The target is RpfG, a cyclic di-GMP phosphodiesterase response regulator from Pseudomonadota; the chain shown may be one domain of it.

Target sequence: MTLALLLGKQAKIPEQALHSLGIGALLHDIGKLAIKASILRNNERNRHEEQIYQSHCRAGYDAAMRAGNLTPPLLEAILHHHERYDGSGFPDRLSGNAIPLSARLVAIANRFDNLVSPIDPRRALSPSEALSTMWTREQKAFDAALLQLFVRAMGVYPPGSIVQLSDGRIGAIVGSAPAGKPLSPKVMIYAPEVPRRQSIIIDLASDDELKVDRPLRLQERPPEELDYLLPRRKINWSYMAQRP

Starting binder, a nanobody (both chains are numbered sequentially as shown): QVQLQESGGGLVQAGGSLRLSCAASGGSIDKYIMAWFRQAPGKAREFAAGISPLELEIDYEDSVKGRFTISRDNAKNTMYLQMNSLKPEDTAVYYCAAVKGLFGIPLSLKGNYDYWGKGTQVTVSS

Computed backbone of the complex, before any changes:
């Protein structure tokens, strides 16, 4: 929800439409409640299972219509959020701008969320890895202008990313960089001799010499490091939504 | 696969300006991290400036910071290097380089780049 609202603000959508879009983003997968969990979690679905999975857009749309008086942008997002900009999606194989704007926004936010918070947590990507994947390998699936806005809004080192600092230390991004220093986020340092409650947080914007050297791949990190840096908590995307 | 062609080099007096261009063909630069490297006579090829897609990351070698400006124009499929206040030490062959990516690689490491131009000569006379 927050990610779709962030992207909608960057696309300069009126505030009344942003509210409806946020509710639509929250409800877009309601139809998945009718699908067996084994089908939802199966990454290698056969053709029959894939048809059942794809039915959730219609089921969600039908359920939303029965609830009554929902806005057109909300209904469009529920029905079409799995359409692909290149026309390879479902349910109607719409392409380009034939896909409703609300569905194009939700598709980007939904894909990012699925990459960073998949059903199998061992497959989780960091926010930085997810953006890179969507940009380099999946760009044709999305409205290019909206994807560019999403990447600009998220920035290089979104909260929840794991990085190596220029002095070799490992840390997690816990706060967004200030507007004047986009490469200088707030970083919680991996220091296992320090209890997590007393974790060391460095504001890189206040340090003239220390900087992020590179992002690290989440799947290559030891489990104890991840348990320290990223305790299984929801990533706070409201920091990103509050930045102009 | 992308192909890169540099232009805009030449002879210029110290204190002068040049603008280098790196035109790409065979692919869109919007998917690429790009950079300028330079090689002075008898020296290794060294980083000058780098730029990611959407200008998310921009970096300069310290000796050119404030004098050189890297930019990109995706509509023209071209990267630029505006070089102001040129010094004789800036004399080198300038190469453009590219690698597919969005951000998060060290821009200054030449080993990170897969595609290279043939270079353009810049000569700064005293």
């Amino acid at each position: 929800m927050t990610l779709a609202l962030l992207l909608g603000k960057q696309a300069k959508i009126p505030e009344q439409a942003l509210h409806s879009l946020g509710i639509g983003a929250l409800l877009h997968d309601i139809g998945k409640l009718a699908i067996k969990a084994s089908i939802l979690r199966n990454n290698e679905r056969n053709r029959h299972e894939e048809q059942i999975y794809q039915s959730h857009c219609r089921a969600g749309y039908d359920a939303a219509m029965r609830a009554g008086n929902l806005t057109p942008p909300l209904l469009e997002a529920i029905l079409h959020h799995h359409e692909r900009y290149d026309g390879s999606g479902f349910p109607d194989r719409l392409s380009g701008n034939a896909i409703p704007l609300s569905a194009r926004l939700v598709a980007i936010a939904n894909r990012f969320d699925n990459l960073v918070s998949p059903i199998d947590p061992r497959r989780a990507l960091s926010p930085s890895e997810a953006l890179s994947t969507m940009w380099t390998r999946e760009q044709k699936a999305f409205d290019a202008a909206l994807l560019q806005l999403f990447v600009r809004a998220m920035g290089v080192y979104p909260p929840g990313s794991i990085v190596q600092l220029s002095d070799g230390r490992i840390g997690a991004i816990v706060g967004s960089a200030p507007a004047g220093k986009p490469l200088s986020p707030k970083v919680m340092i991996y220091a296992p001799e320090v209890p997590r409650r007393q974790s060391i947080i460095i504001d890189l914007a206040s340090d003239d010499e220390l900087k992020v050297d590179r992002p690290l791949r989440l799947q290559e990190r030891p489990p104890e490091e991840l348990d320290y840096l990223l305790p299984r908590r929801k990533i706070n995307w409201s920091y990103m939504a509050q930045r102009p | 696969q992308v192909q890169l062609q540099e232009s805009g080099g030449g002879l210029v007096q110290a204190g002068g300006s040049l603008r280098l261009s790196c035109a790409a063909s065979g692919g869109s630069i919007d998917k690429y991290i790009m950079a300028w490297f330079r090689q002075a006579p008898g020296k290794a090829r060294e980083f000058a400036a780098g730029i990611s897609p959407l200008e998310l990351e921009i970096d300069y070698e310290d000796s050119v910071k404030g004098r050189f400006t890297i930019s990109r124009d995706n509509a023209k499929n071209t990267m630029y290097l505006q070089m102001n206040s040129l010094k004789p030490e800036d004399t080198a062959v300038y190469y453009c380089a590219a690698v597919k990516g969005l951000f998060g690689i060290p821009l200054s490491l030449k080993g990170n780049y897969d595609y290279w131009g043939k270079g353009t000569q810049v000569t700064v006379s005293s």

Every structure and every outcome described here is a computer model's view of the interface, not a laboratory measurement.

## Round 1: E57Q

Glu57 sat in the binder's second CDR loop, with its side chain against the target's Val156, a loop residue. The substitution kept the side chain's length and polarity but removed its negative charge.

It was predicted to be advantageous, a plain gain, so E57Q was carried forward as the current lead. Gln57 now rested against the target's Leu183 instead, and the binder's Phe103 added a contact with Gly155. A likely reason is that a neutral side chain sits more easily than a charged one beside nonpolar valine and leucine.

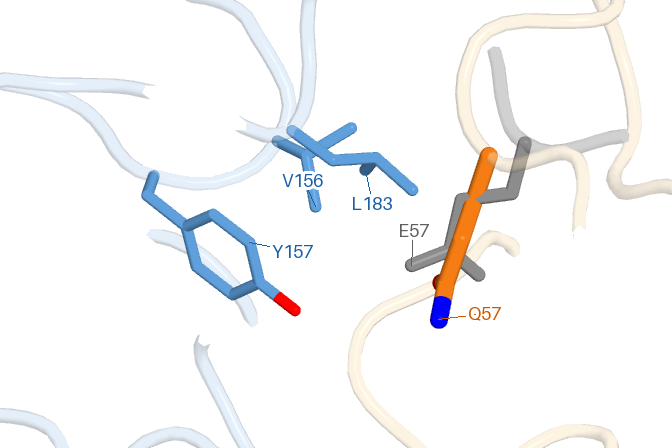
Close-up of E57Q, with the old side chain in gray, the new one in orange and the target's Val156, Tyr157 and Leu183 in blue. Each close-up shows one of several predicted models, with close polar atoms joined by dashes; the text counts only contacts that most of the models share.

## Round 2: L54R

Leu54, also in the second CDR loop, lay against the target's Trp135, Gln148, Val151 and Arg152, all on helices. Its backbone also hydrogen-bonded to Arg152. The substitution put a long, positively charged side chain there.

Computed binding went down sharply, and the current lead stayed in place. The model could not settle on a reliable placement for this variant, so no new contacts can be read. The charge probably suited this site poorly, since it is lined partly by nonpolar side chains and already holds a positive arginine.

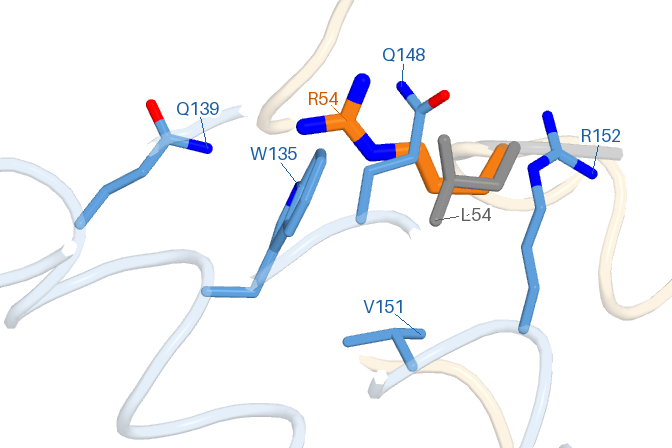
Close-up of L54R, laid onto the earlier design's pose, with the target's Trp135, Gln139, Gln148, Val151 and Arg152.

## Round 3: I58K

Ile58, near the end of the second CDR loop, had no steady contact with the target. The substitution exchanged a nonpolar side chain for a positively charged one.

The change was predicted to be tolerated, with essentially no difference from the current lead, which was kept. Lys58 made no steady contact either. A side chain that does not reach the target probably has little influence on binding, whatever its charge.

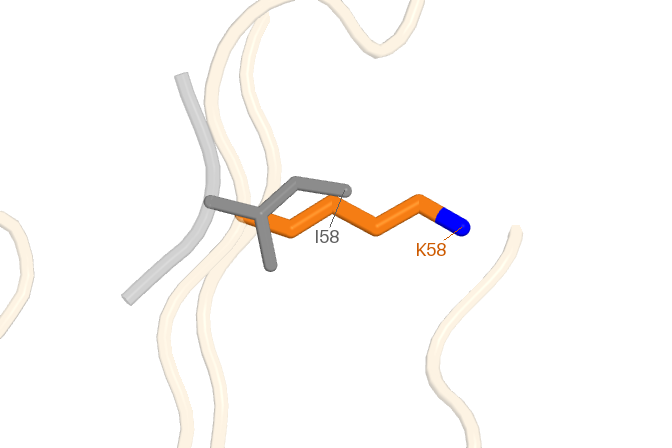
Close-up of I58K, where no target residue is close enough to be drawn.

## Round 4: L56W

Leu56, in the second CDR loop, made only light contact with the target's Val151, Arg152, Val156, Pro182 and Leu183. Tryptophan is also largely nonpolar, but much bigger.

This was predicted to be strongly damaging, and the lead did not change. Trp56 itself gained firm contacts with Val151, Gly155, Val156 and Pro182, and the binder's Lys31 gained one with Trp135. Yet the backbone hydrogen bonds from the binder's Asp30 to Trp135 and from Leu54 to Arg152 disappeared, as did Gln57's contact with Leu183. The bulky ring may have won its own contacts at its neighbors' expense.

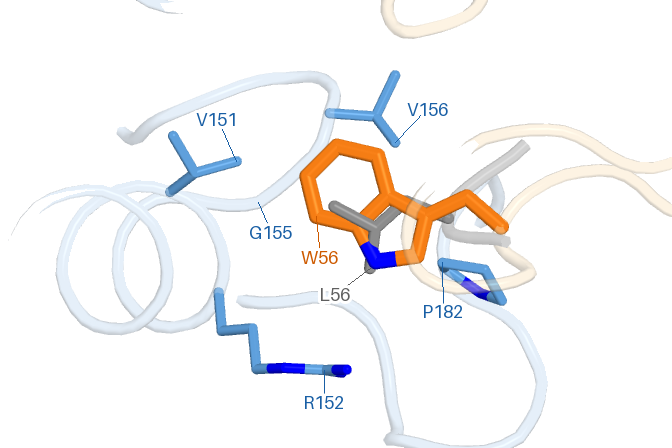
Close-up of L56W, with the target's Val151, Arg152, Gly155, Val156 and Pro182.

## Round 5: L102Y

Leu102, in the third CDR loop, nestled among the target's helix residues Leu131, Ser132, Trp135 and Val151. Tyrosine brought a larger, aromatic side chain with a polar hydroxyl.

Predicted affinity decreased by a large margin, leaving the current lead untouched. Tyr102 kept only the contact with Ser132. Elsewhere, the binder's Gly104 formed a backbone hydrogen bond to Tyr157 and Pro106 met Arg214, while Asp30's bond to Trp135 and Phe103's contact with Gly155 were lost. The bigger ring probably fitted less well than leucine among these helix side chains.

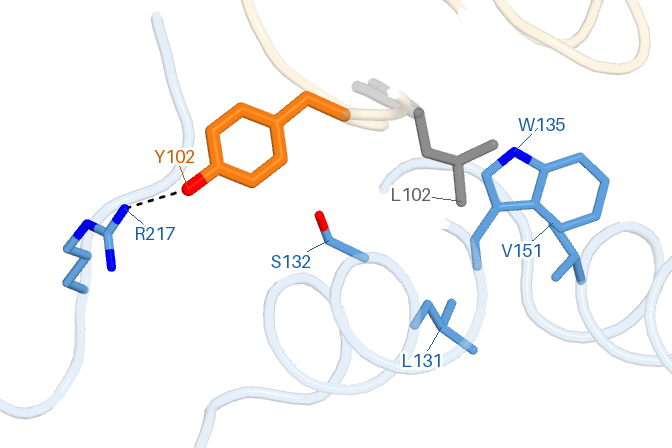
Close-up of L102Y, with the target's Leu131, Ser132, Trp135, Val151 and Arg217.

## Round 6: P106Y

Pro106, further along the third CDR loop, only grazed Asp213 on one of the target's strands. Tyrosine offered a longer side chain that can hydrogen-bond.

Computed binding held about level, so the substitution was not carried forward. Tyr106 did gain a hydrogen bond to Asp213 and contacts with both Asp213 and Arg214. Those additions brought no clear predicted benefit; perhaps this polar edge contributes little to binding overall.

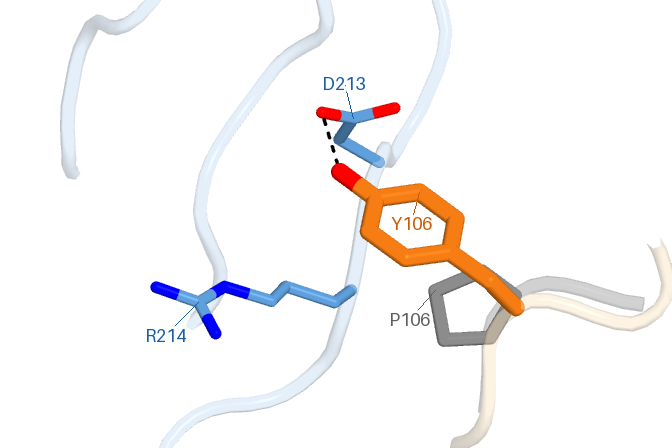
Close-up of P106Y, with the target's Asp213 and Arg214.

## Round 7: Q57V

This round returned to position 57, where the lead's Gln57 touched the target's Leu183. Valine is neutral like glutamine, but shorter and nonpolar.

The model saw no meaningful change, and Gln57 stayed. Val57 touched both Val156 and Leu183, but Asp30's backbone bond to Trp135 and Phe103's contact with Gly155 were lost. Both side chains lack a charge, which may be what matters most here.

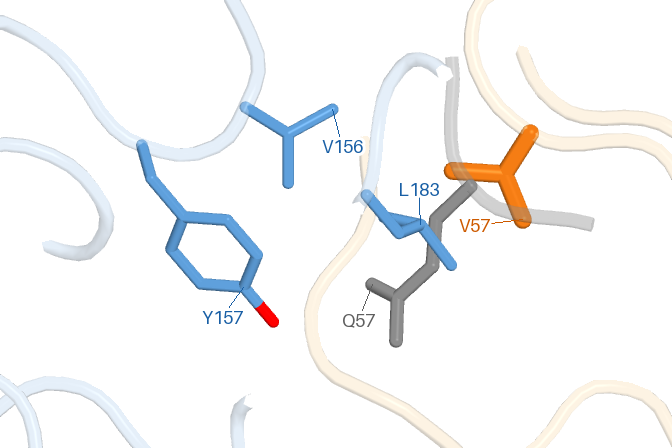
Close-up of Q57V, with the target's Val156, Tyr157 and Leu183.

## Round 8: I58L

Ile58 still had no steady partner on the target. Leucine is a close relative, equally nonpolar and of similar size, with its branch placed differently.

The substitution was predicted to be tolerated, roughly matching the current lead, which stood. Leu58 found no steady contact either, so a small change of shape would be expected to matter little.

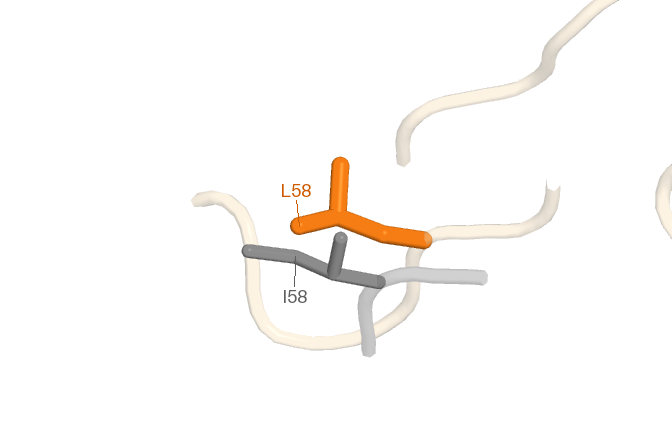
Close-up of I58L, where no target residue is close enough to be drawn.

## Round 9: L54V

At position 54, leucine's contacts were with the target's Trp135, Gln148, Val151 and Arg152, plus the backbone hydrogen bond to Arg152. Valine kept the nonpolar character but shortened the side chain.

The result was a plain predicted loss, and Leu54 was retained. Val54 still touched Trp135, Gln148 and Arg152, but the contact with Val151 and the backbone bond were gone. The smaller side chain probably filled the site less completely.

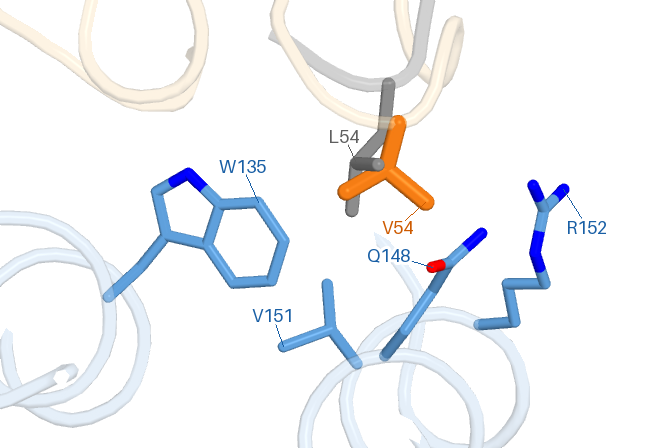
Close-up of L54V, with the target's Trp135, Gln148, Val151 and Arg152.

## Round 10: G101V

Gly101, in the third CDR loop, lightly touched the target's Thr136 on a helix. Having no side chain, it offered little surface; valine added a branched, nonpolar one.

Predicted affinity decreased greatly, and the current lead remained. The model gave no dependable placement, so there are no new contacts to compare. A nonpolar group may be a poor match for polar Thr136, though that alone hardly explains so large a loss.

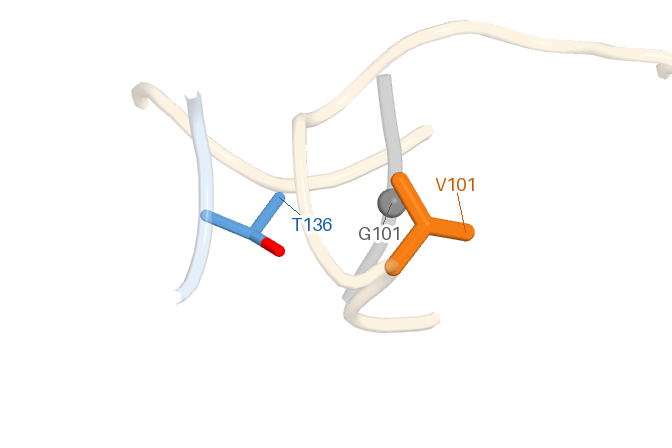
Close-up of G101V, laid onto the earlier design's pose, with the target's Thr136.

## Round 11: F103K

Phe103, in the third CDR loop, contacted Ser128, Leu131 and Val151 on the target's helices and Gly155 and Val156 in a loop. Lysine replaced its aromatic ring with a flexible, positively charged chain.

This was predicted to be severely damaging, and Phe103 was kept. Again the variant had no trustworthy placement. The likely reason is that a charged side chain is a poor substitute for an aromatic ring among leucine and valines.

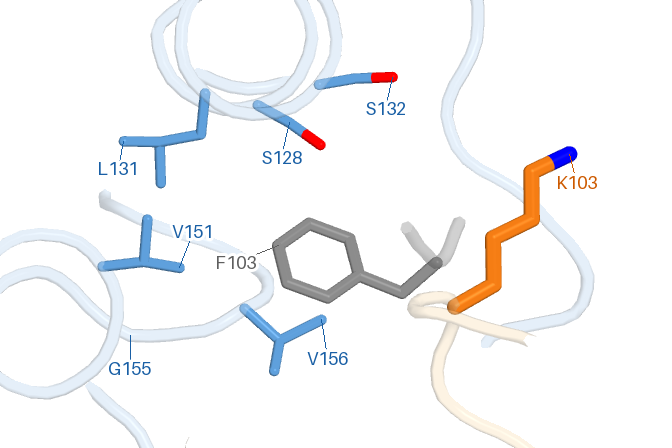
Close-up of F103K, with the target's Ser128, Leu131, Ser132, Val151, Gly155 and Val156.

## Round 12: D30S

Asp30, in the first CDR loop, met the target through its backbone, which hydrogen-bonded to Trp135. Serine is smaller and uncharged.

There was no appreciable predicted gain or loss, and the lead kept Asp30. Ser30 made the same backbone bond to Trp135. Since the backbone makes this contact, the side chain could probably change without much consequence.

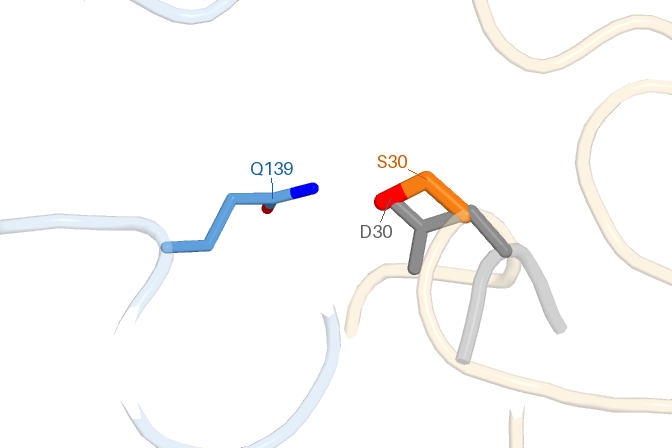
Close-up of D30S, with the target's Gln139.

## Round 13: I58W

Position 58 came up once more, with Ile58 still out of steady reach of the target. Tryptophan was by far the largest side chain tried there.

Computed binding was again about even with the current lead, which did not change. Unlike lysine and leucine, Trp58 did reach the target, touching Gly180 and Pro182, and the binder's Leu102 gained a backbone hydrogen bond to Ser132. The contacts do not explain why these additions failed to help.

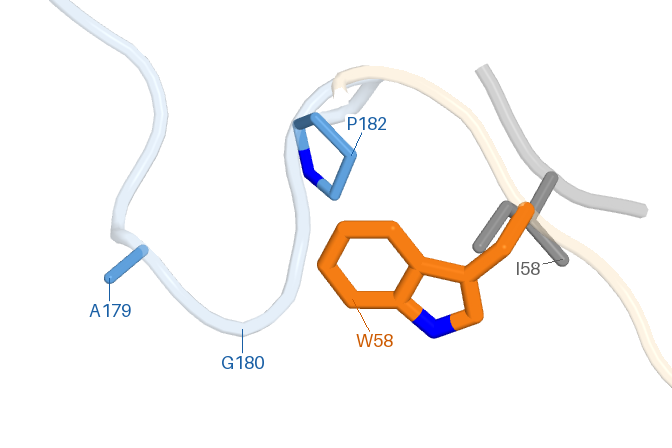
Close-up of I58W, with the target's Ala179, Gly180 and Pro182.

## Round 14: G101L

Gly101 was still only brushing Thr136. Leucine brought a nonpolar side chain longer than valine's.

The model predicted a large loss, and glycine stayed in the lead. As with valine, no reliable placement emerged. A nonpolar side chain beside a polar threonine remains a possible but incomplete explanation.

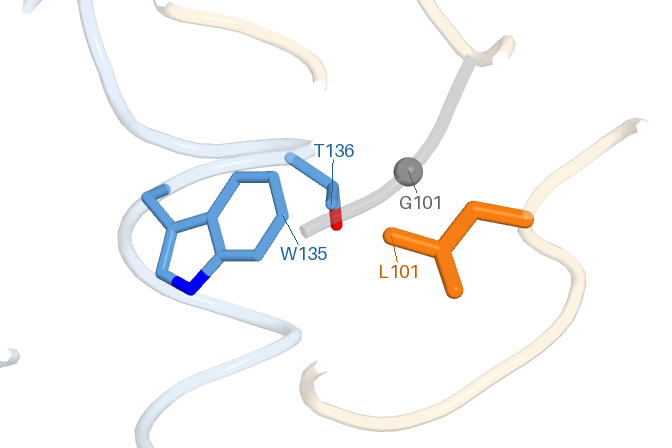
Close-up of G101L, with the target's Trp135 and Thr136.

## Round 15: G101R

Here the same glycine, with its slight contact to Thr136, gave way to arginine, which is long, polar and positively charged.

The substitution was predicted to be strongly advantageous. G101R joined E57Q in the new current lead. Arg101 made light contacts with Ser128, Glu129, Ser132 and Thr136, and Leu102 gained a backbone hydrogen bond to Ser132, while Leu54 lost its own to Arg152. A positive side chain plausibly suits this polar stretch of helix, which includes negatively charged Glu129.

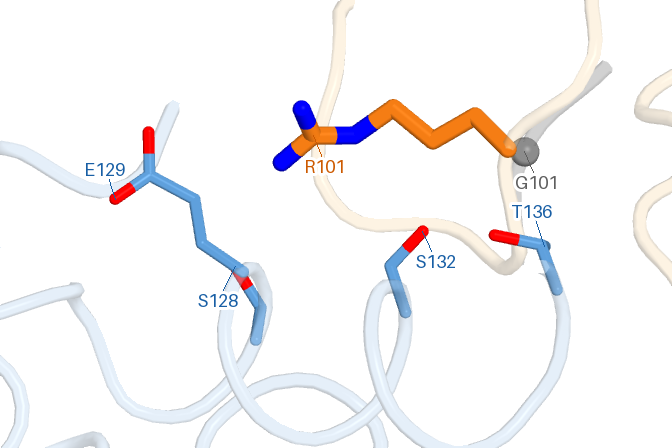
Close-up of G101R, with the target's Ser128, Glu129, Ser132 and Thr136.

## Round 16: L54W

In the new lead, Leu54 still lay against Trp135, Gln148, Val151 and Arg152, now without its backbone bond. Tryptophan enlarged the nonpolar side chain.

Computed binding went down plainly, and the lead was unchanged. Trp54 touched the same four residues, but Leu102 lost its contact with Leu131 and Phe103 its contact with Gly155. The added bulk may have disturbed these neighbors.

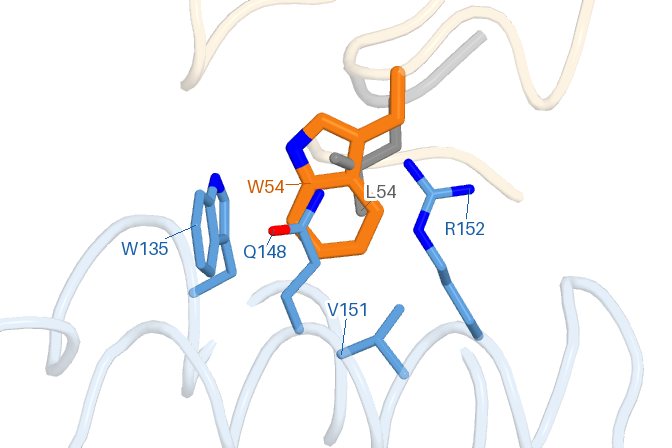
Close-up of L54W, with the target's Trp135, Gln148, Val151 and Arg152.

## Round 17: L102F

Leu102 now combined contacts to Leu131, Ser132, Trp135 and Val151 with a backbone hydrogen bond to Ser132. Phenylalanine added an aromatic ring, without tyrosine's hydroxyl.

A large predicted loss followed, and Leu102 was kept. Phe102 touched the same four residues, but the backbone bond vanished. Lys100 lost Thr136, and Phe103 lost Val151 and Gly155, although Leu56 gained Val156. As with tyrosine, the larger ring is a plausible culprit.

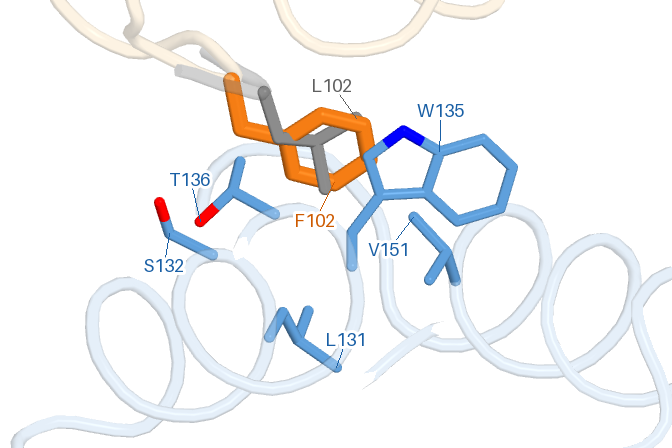
Close-up of L102F, with the target's Leu131, Ser132, Trp135, Thr136 and Val151.

## What this target wants from a binder

The best design overall was the lead from round 15, carrying E57Q and G101R, with a large predicted gain over the starting binder.

Final binder sequence: QVQLQESGGGLVQAGGSLRLSCAASGGSIDKYIMAWFRQAPGKAREFAAGISPLELQIDYEDSVKGRFTISRDNAKNTMYLQMNSLKPEDTAVYYCAAVKRLFGIPLSLKGNYDYWGKGTQVTVSS

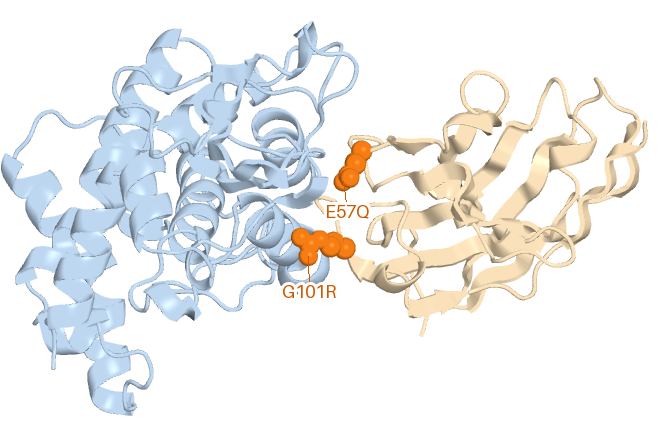
The whole final complex, with the target in pale blue, the binder in pale orange and the side chains that differ from the start as orange spheres.

The predictions favor a nonpolar core built from Leu54, Leu102 and Phe103, set against the target's Leu131, Trp135, Val151 and Val156. Leucine was best of the side chains tried at 54, where valine, tryptophan and especially arginine lost ground, and at 102, where both aromatic rings did badly. At 103 the aromatic ring is favored over lysine, the only alternative tested.

Around that core, position 101 favors arginine, near Ser128, Glu129, Ser132 and Thr136, and disfavors valine and leucine. Position 57 favors a neutral side chain, with glutamine and valine about equal. Positions 30, 58 and 106 appear permissive for the few substitutions tried.

What to avoid, on these predictions, is charge within the nonpolar core and extra bulk at 54, 56 or 102, even when the larger side chain makes contacts of its own. More contacts did not reliably mean stronger predicted binding.